The target was a fimbrial protein from Escherichia coli.

Target sequence: MYSYKGYLYEKNIIASVIALGLMGGVAHADSNNTVVFQGAVSATTCDLVPSQNGQLLADSTVYLGTVAPGVEGQAKEFVLKAKDTTDATCKGLTDQQTATVSWVSTFLNGDGLIADPDNSEAADAQVLLNSVNAKNPGAITSSAHTAEFTADKVIGDGLKFSAKAKGGTTVGSFQTAASFSVWYK

Starting minibinder, 66 residues: SKEEIKRRTEELAEEAIEFFRGKSSVSDEEALFYASLVEAFIRTANFTEEGYERFKSFVEELIRSV

Computed backbone of the complex, before any changes:
């Protein structure tokens, strides 16, 4: 599967180029010829990137530190902020609009994010994710996976979340993953 | 197998995206957003039966919410 740089990280281009079934259905093509048609249908959105400790996370990784087995670690705060604060789409967002962040992941269950068993030695560790400066702060779970913010925060303080590791019974490294999309209204 | 689960996951994703595109009560902008959620979910896919069931549940809940 090919990718645009914007396709992986920008909502309004990704939906225009979805070809999952089409590419999977090209069974007769020995050369696997792909024709790319590039265009944009913009839903007028402000792209967000994660930032931690005042620095943009180019690899989109939030570091949780080390915890003892069975122990919840310290909450580590991070924010989702405008990728480009000079972007007119971002600057036009006000506190009269709402930014809704939706977290989605195969690792998200009713309690939080489970460790990825293919990439974790400590396979029963978890990550507890919470919204912080949302209108109604709370835990992010599979049944409550969205958080709403006043939209001006994307160029201000950022959309703040906290994550903390929760140790299981097995020691070692662990990792998990979640994706987000944002909707402005 | 992971390849079989991957194929089923991709089929469900395509069906979900087409459902939102065809829903008259859903604006074009909303349909793009729902498609972005489906794509975002599958970026984390590990192609296990448990992962597929979580994806299926997510898609079903998303369909019910519109």
């Amino acid at each position: 599967m090919y990718s645009y740089k914007g396709y992986l990280y920008e909502k309004n281009i990704i939906a225009s180029v979805i070809a999952l079934g089409l590419m999977g259905g090209v069974a007769h093509a020995d050369s696997n010829n792909t024709v790319v048609f590039q265009g944009a249908v913009s839903a007028t959105t402000c792209d967000l990137v994660p930032s931690q400790n005042g620095q943009l996370l180019a690899d989109s990784t939030v570091y949780l530190g080390t915890v003892a087995p069975g122990v919840e670690g310290q909450a580590k705060e991070f924010v989702l902020k405008a990728k480009d604060t000079t972007d007119a789409t971002c600057k036009g967002l006000t506190d009269q609009q709402t930014a809704t962040v939706s977290w989605v992941s195969t690792f998200l269950n009713g309690d939080g994010l489970i460790a990825d068993p293919d990439n974790s030695e400590a396979a029963d560790a978890q990550v507890l994710l919470n919204s912080v400066n949302a209108k109604n702060p709370g835990a992010i779970t599979s049944s409550a996976h969205t958080a709403e913010f006043t939209a001006d925060k994307v160029i201000g303080d950022g959309l703040k979340f906290s994550a903390k590791a929760k140790g299981g019974t097995t020691v070692g490294s662990f990792q998990t993953a979640a994706s987000f999309s944002v909707w402005y209204k | 197998s992971k390849e079989e689960i991957k194929r089923r996951t991709e089929e469900l994703a395509e069906e979900a995206i087409e459902f939102f595109r065809g829903k008259s009560s859903v604006s074009d902008e909303e349909a793009l957003f729902y498609a972005s959620l489906v794509e975002a979910f599958i970026r984390t896919a590990n192609f296990t039966e448990e992962g597929y069931e979580r994806f299926k549940s997510f898609v079903e809940e998303l369909i019910r919410s519109v």

All structures and changes in binding described here were computed, and none was measured.

The first candidate carried the edit A45→N and was predicted to bind more weakly than the starting design, the initial baseline. Binder A45 lay in the loop after helix 2, where it grazed target T106. With asparagine there, the complex could not be modelled with confidence. A larger, polar side chain may have been hard to accommodate in this loop, and the edit was dropped.

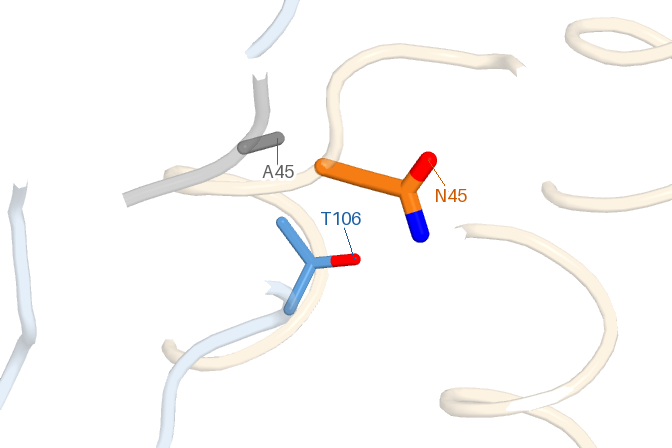
The binder edit A45→N beside target T106, with the old side chain in gray, the new one in orange and the target residue in blue. Each close-up shows one of several predicted models, with close polar atoms joined by dashes; a bond that most other predictions lack is treated as absent in the text.

Pairing A45→V with R54→D also weakened predicted binding. In the baseline, A45 lightly touched target T106, while R54 on helix 3 brushed target T106, L108 and I114. The candidate had no reliable pose. Either the branched valine or the reversal of charge could have been responsible, and neither edit was kept.

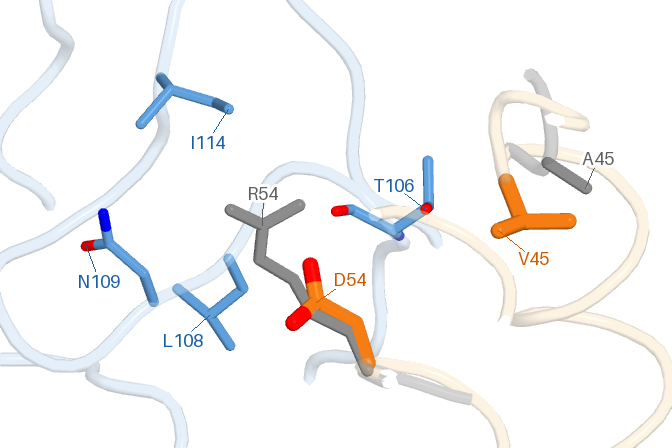
A45→V and R54→D, laid onto the baseline pose, with target T106, L108, N109 and I114.

The edit E39→Y gave a candidate that was expected to bind more weakly. Binder E39, on helix 2, had made no steady contact with the target, and exchanging its carboxylate for an aromatic ring left the binder's placement uncertain. The contacts did not explain the loss, and the baseline stood.

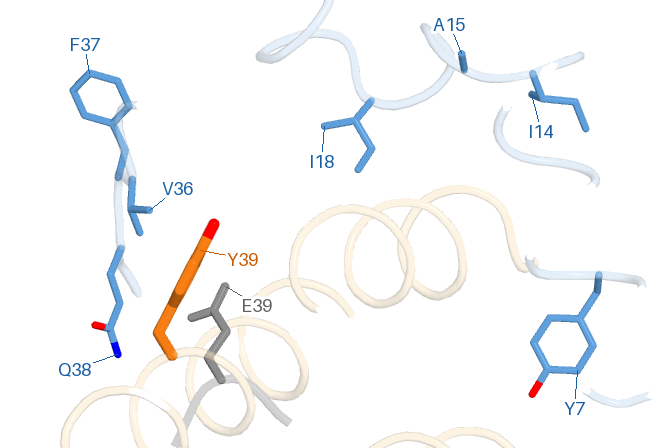
E39→Y, with target residues including Y7, I14, A15 and I18.

With L32→F, predicted binding again fell below the baseline. This helix 2 leucine had no regular partner on the target, and the phenylalanine candidate yielded no trustworthy complex in which to look for one. The extra hydrophobic bulk was not retained.

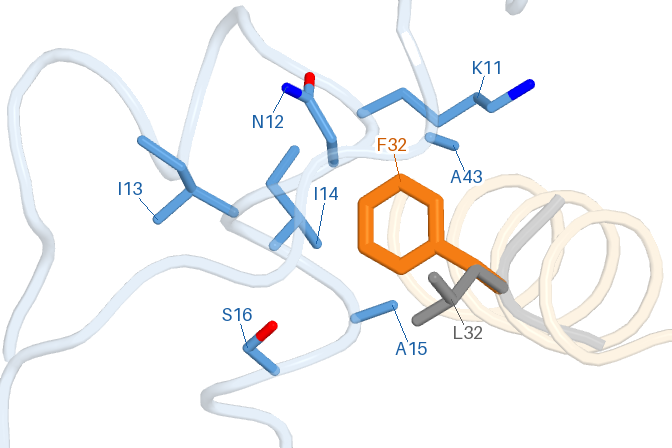
L32→F, superposed on the baseline pose, with target K11 through S16 and A43.

A candidate bearing A35→W was likewise predicted to bind more weakly and was set aside. Binder A35, also on helix 2, lacked a steady target contact, and no dependable pose emerged with tryptophan. There may have been too little room for an indole ring in place of a methyl group.

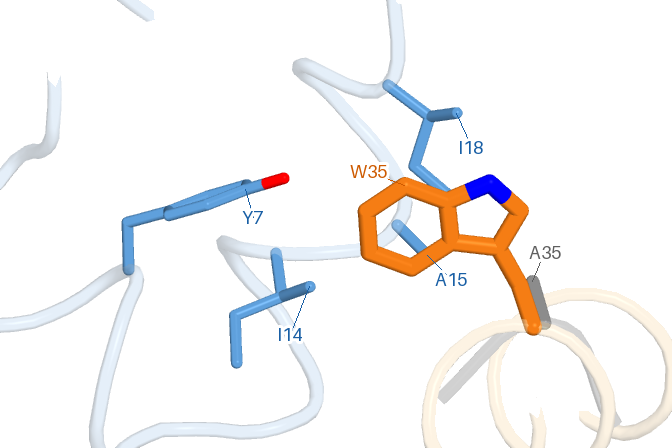
A35→W, laid onto the baseline pose, with target Y7, I14, A15 and I18.

The edit E39→K gave a candidate that was predicted to bind more tightly. Whereas the glutamate had no steady partner, the lysine lightly touched target I13, and the binder shifted its pose. So slight a contact hardly explained the gain. Since tyrosine had also removed the negative charge but fared worse, the positive charge or flexibility of lysine may have been what mattered. This candidate became the baseline.

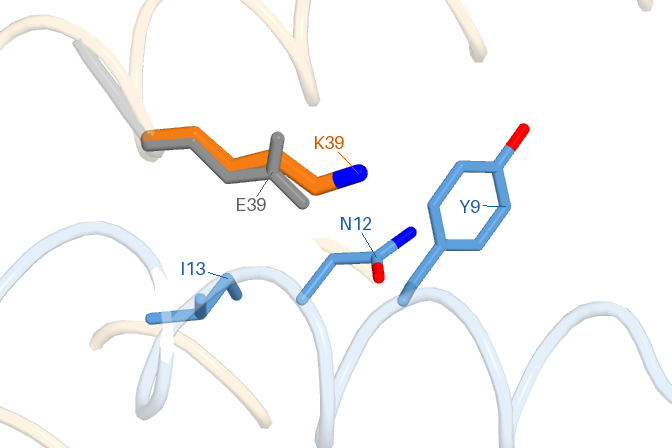
E39→K, with the earlier binder laid onto the new pose, beside target Y9, N12 and I13.

Making the edit F58→L weakened predicted binding sharply. From helix 3, F58 had packed against V104 on a target strand, and with leucine the binder could no longer be placed reliably. Both side chains are hydrophobic, so the result suggested a need for the reach or flat shape of the ring, whether to cover V104 or to support the binder's own fold. F58 stayed.

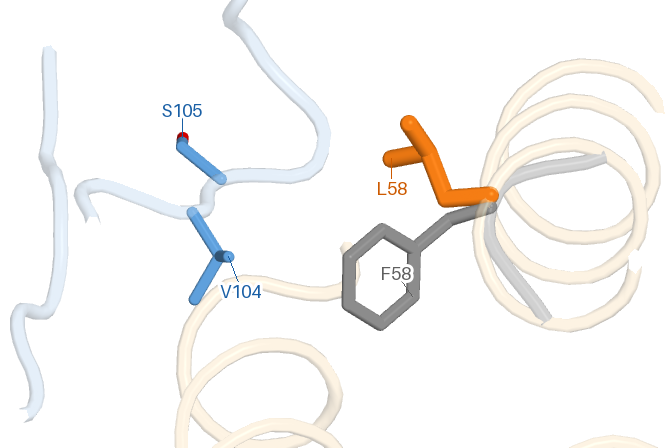
F58→L, superposed on the baseline pose, with target V104 and S105.

With A40→G, the binder was expected to bind more tightly. Its A40, on helix 2, had formed a backbone hydrogen bond to target S179, whereas the glycine only brushed target V104 and S179. The pose shifted, however, and binder L37 gained packing against V104. Glycine usually costs a helix some stability, but removing the methyl group may have let this helix settle better against the target's strands. The edit joined K39 in the baseline.

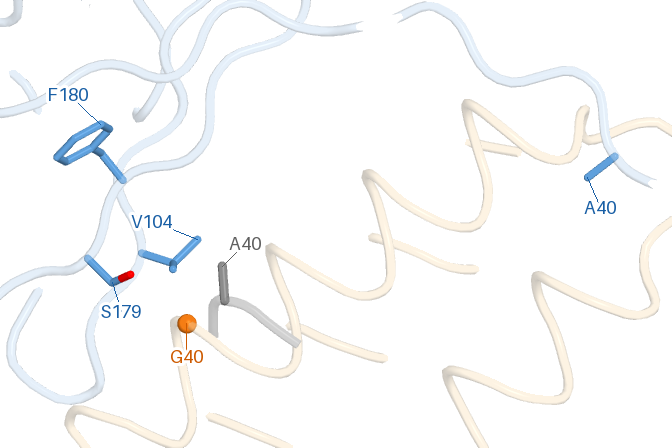
The binder edit A40→G, with the target's own A40, V104, S179 and F180.

The next candidate combined S36→H with R54→N and was predicted to bind far more weakly. In the baseline, S36 on helix 2 formed a hydrogen bond to target S181, and R54 by now formed one to the backbone of target T106. No convincing pose survived the edits. Histidine may have been too bulky, or asparagine too short to reach the backbone, but their effects could not be separated. Both were discarded.

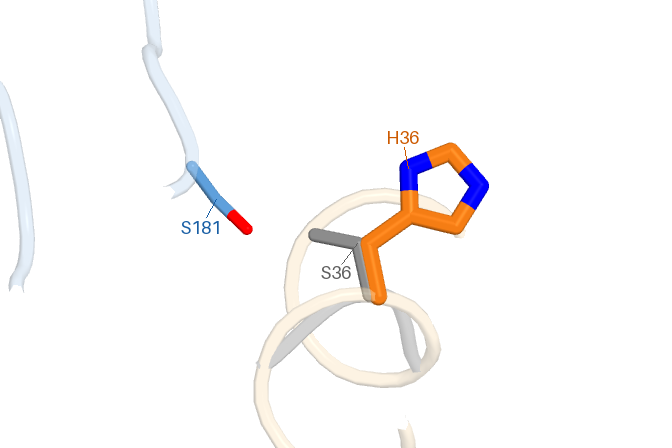
S36→H, laid onto the baseline pose, beside target S181.

Together, K2→R and D28→E tightened predicted binding. On helix 1, arginine preserved the salt bridge that lysine had made with target D118, while position 28 on helix 2 had no steady target contact with either acid. The pose shifted. Arginine can pair with a carboxylate through two hydrogen bonds, and glutamate generally suits a helix better than aspartate, so either edit could have helped. Both passed into the baseline.

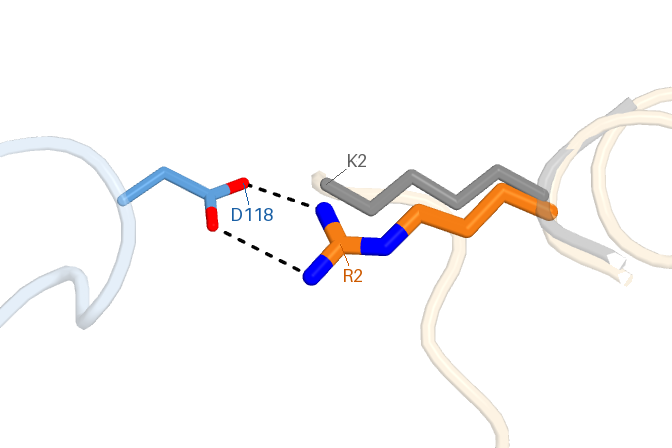
K2→R, with the earlier binder laid onto the new pose, beside target D118.

When F58→L was tried on this new baseline, the candidate was again predicted to bind much more weakly. The phenylalanine had still rested against target V104, and its replacement once more left the complex poorly defined. The intervening edits had apparently not made the ring dispensable, and it was retained.

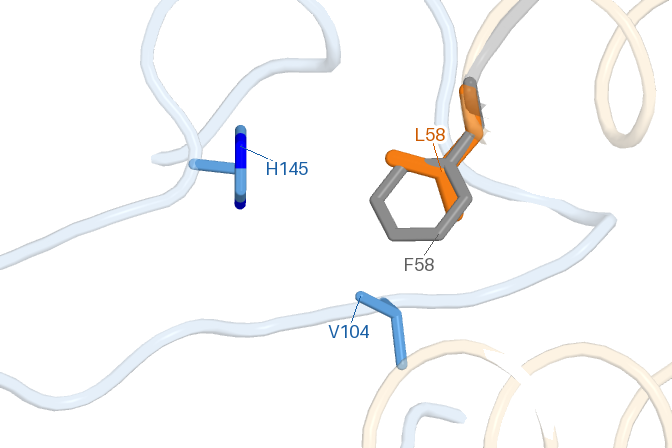
F58→L, superposed on the baseline pose, with target V104 and H145.

Combining R43→K with F58→L also produced a large drop in predicted binding. Binder R43, on helix 2, had no steady target partner, whereas F58 packed against target V104, and the candidate gave no reliable pose. Because F58→L had been so damaging alone, it probably accounted for the loss. The conservative edit at position 43 did not rescue it, and neither was kept.

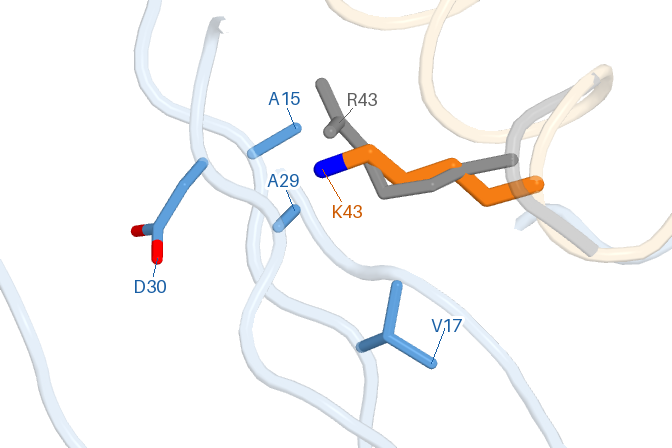
R43→K, laid onto the baseline pose, with target A15, V17, A29 and D30.

The edit E11→Q left predicted binding essentially unchanged. Neither glutamate nor glutamine at this helix 1 position engaged the target steadily, which suggested that the negative charge mattered little to the interface. The baseline kept E11.

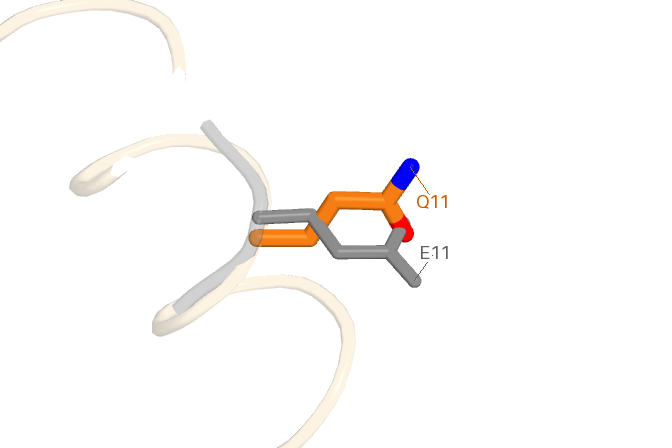
E11→Q on the binder, with no target residue close enough to be drawn.

A candidate with S36→D was expected to bind about as tightly as the baseline. The serine's hydrogen bond to target S181 gave way to glancing contacts with target V41, S42, A43 and S181 in a shifted pose. That bond therefore seemed replaceable, perhaps because the new contacts made up for it. With no clear gain, the edit was not carried forward.

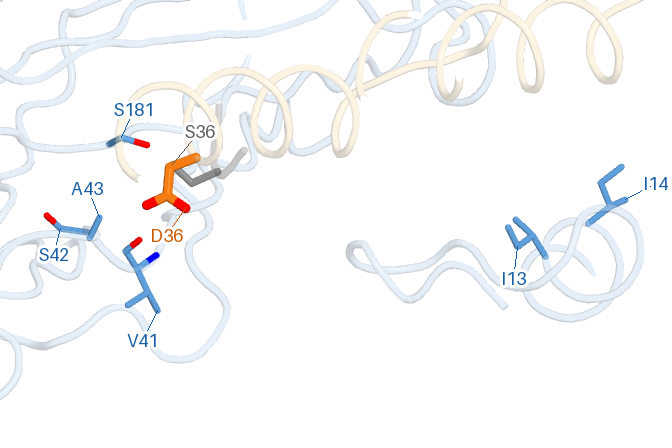
S36→D, with target I13, I14, V41, S42, A43 and S181.

The pair E11→K and F33→L was predicted to make the binder bind more weakly. Position 11 remained without a steady target contact. On helix 2, however, F33 had spanned target S181, V182 and W183, while leucine packed against W183 alone, and the pose moved. The reduced coverage of this strand was the likelier cause, although the charge reversal at position 11 was not tested alone. The baseline was unchanged.

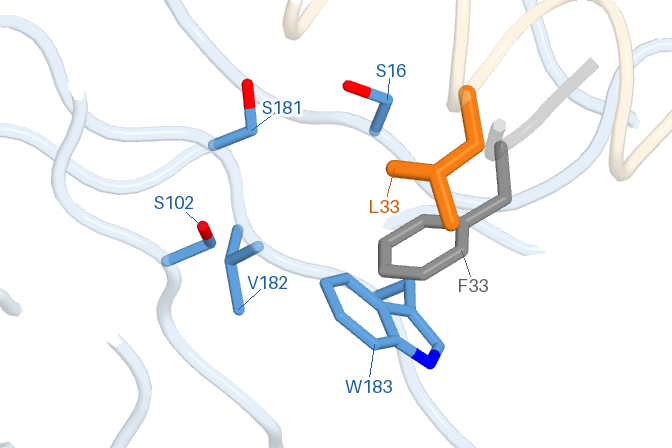
F33→L, with target S16, S102, S181, V182 and W183.

After the edit E30→F, computed binding was far weaker. Binder E30, on helix 2, had lain against target W183, and the phenylalanine candidate could not be positioned with confidence. An aromatic ring might seem a natural partner for tryptophan, but glutamate can pack through its methylene groups while leaving its charge in water. A rigid ring may have been unable to do the same job, and E30 stayed.

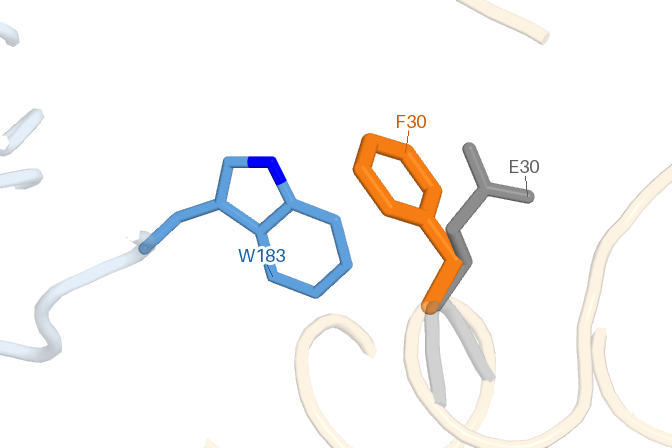
E30→F, superposed on the baseline pose, beside target W183.

The candidate carrying F58→R was predicted to bind much more weakly and was rejected. It replaced the ring that packed against target V104 with a flexible, charged side chain, and no dependable pose remained. Burying a charge is costly, but uncharged leucine had also fared badly, so loss of the aromatic ring was the simplest explanation for both.

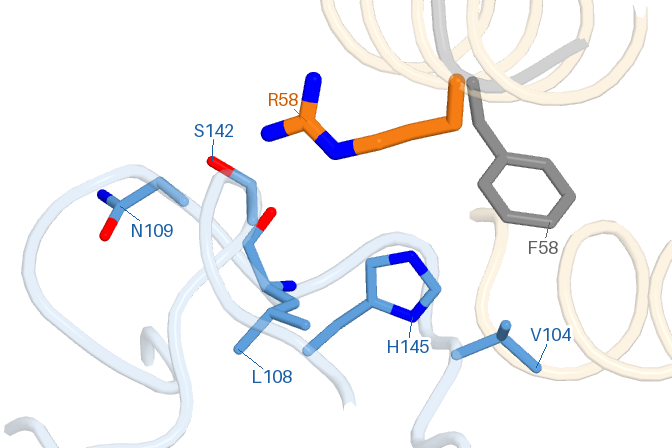
F58→R, laid onto the baseline pose, with target V104, L108, N109, S142 and H145.

The best design overall carried K2→R, D28→E, E39→K and A40→G. It was predicted to bind far more tightly than the starting design, and its interface was modelled with confidence.

Final sequence: SREEIKRRTEELAEEAIEFFRGKSSVSEEEALFYASLVKGFIRTANFTEEGYERFKSFVEELIRSV

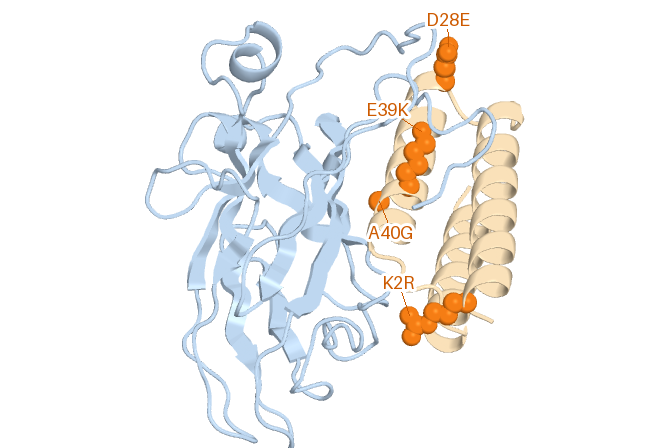
The whole final complex, with the target in pale blue, the binder in pale orange and the side chains that differ from the start as orange spheres.

Against this target, the predictions favored a binder that laid helix 2 across the strands, with aromatic and other hydrophobic side chains doing much of the packing. Binder F33 covered target S181, V182 and W183, while E29 and E30 also leaned on W183. Binder L37 met target S102 and V104, F41 covered target V104 through T106, and F58 reached V104 from helix 3. Binder T44 packed against target S105, A177 and A178, and N46 against target F107. The evidence was strongest for phenylalanine at 58, and also supported glutamate at 30 and, less directly, phenylalanine at 33. Positions 29, 37, 41, 44 and 46 were never edited, so their roles rested on modelled contacts alone.

Around this packing, the predictions favored glycine at binder position 40 and lysine at 39, which in the final model formed a salt bridge with target E10. Arginine at 2, favored jointly with glutamate at 28, paired with target D118. Binder T44 and R54 formed hydrogen bonds to the backbone of target T106, and position 36 accepted either serine or aspartate beside target S181. The predictions disfavored giving up the ring at 58, introducing one at 30, placing bulky aromatics at 32, 35 or 39, and enlarging the loop alanine at 45.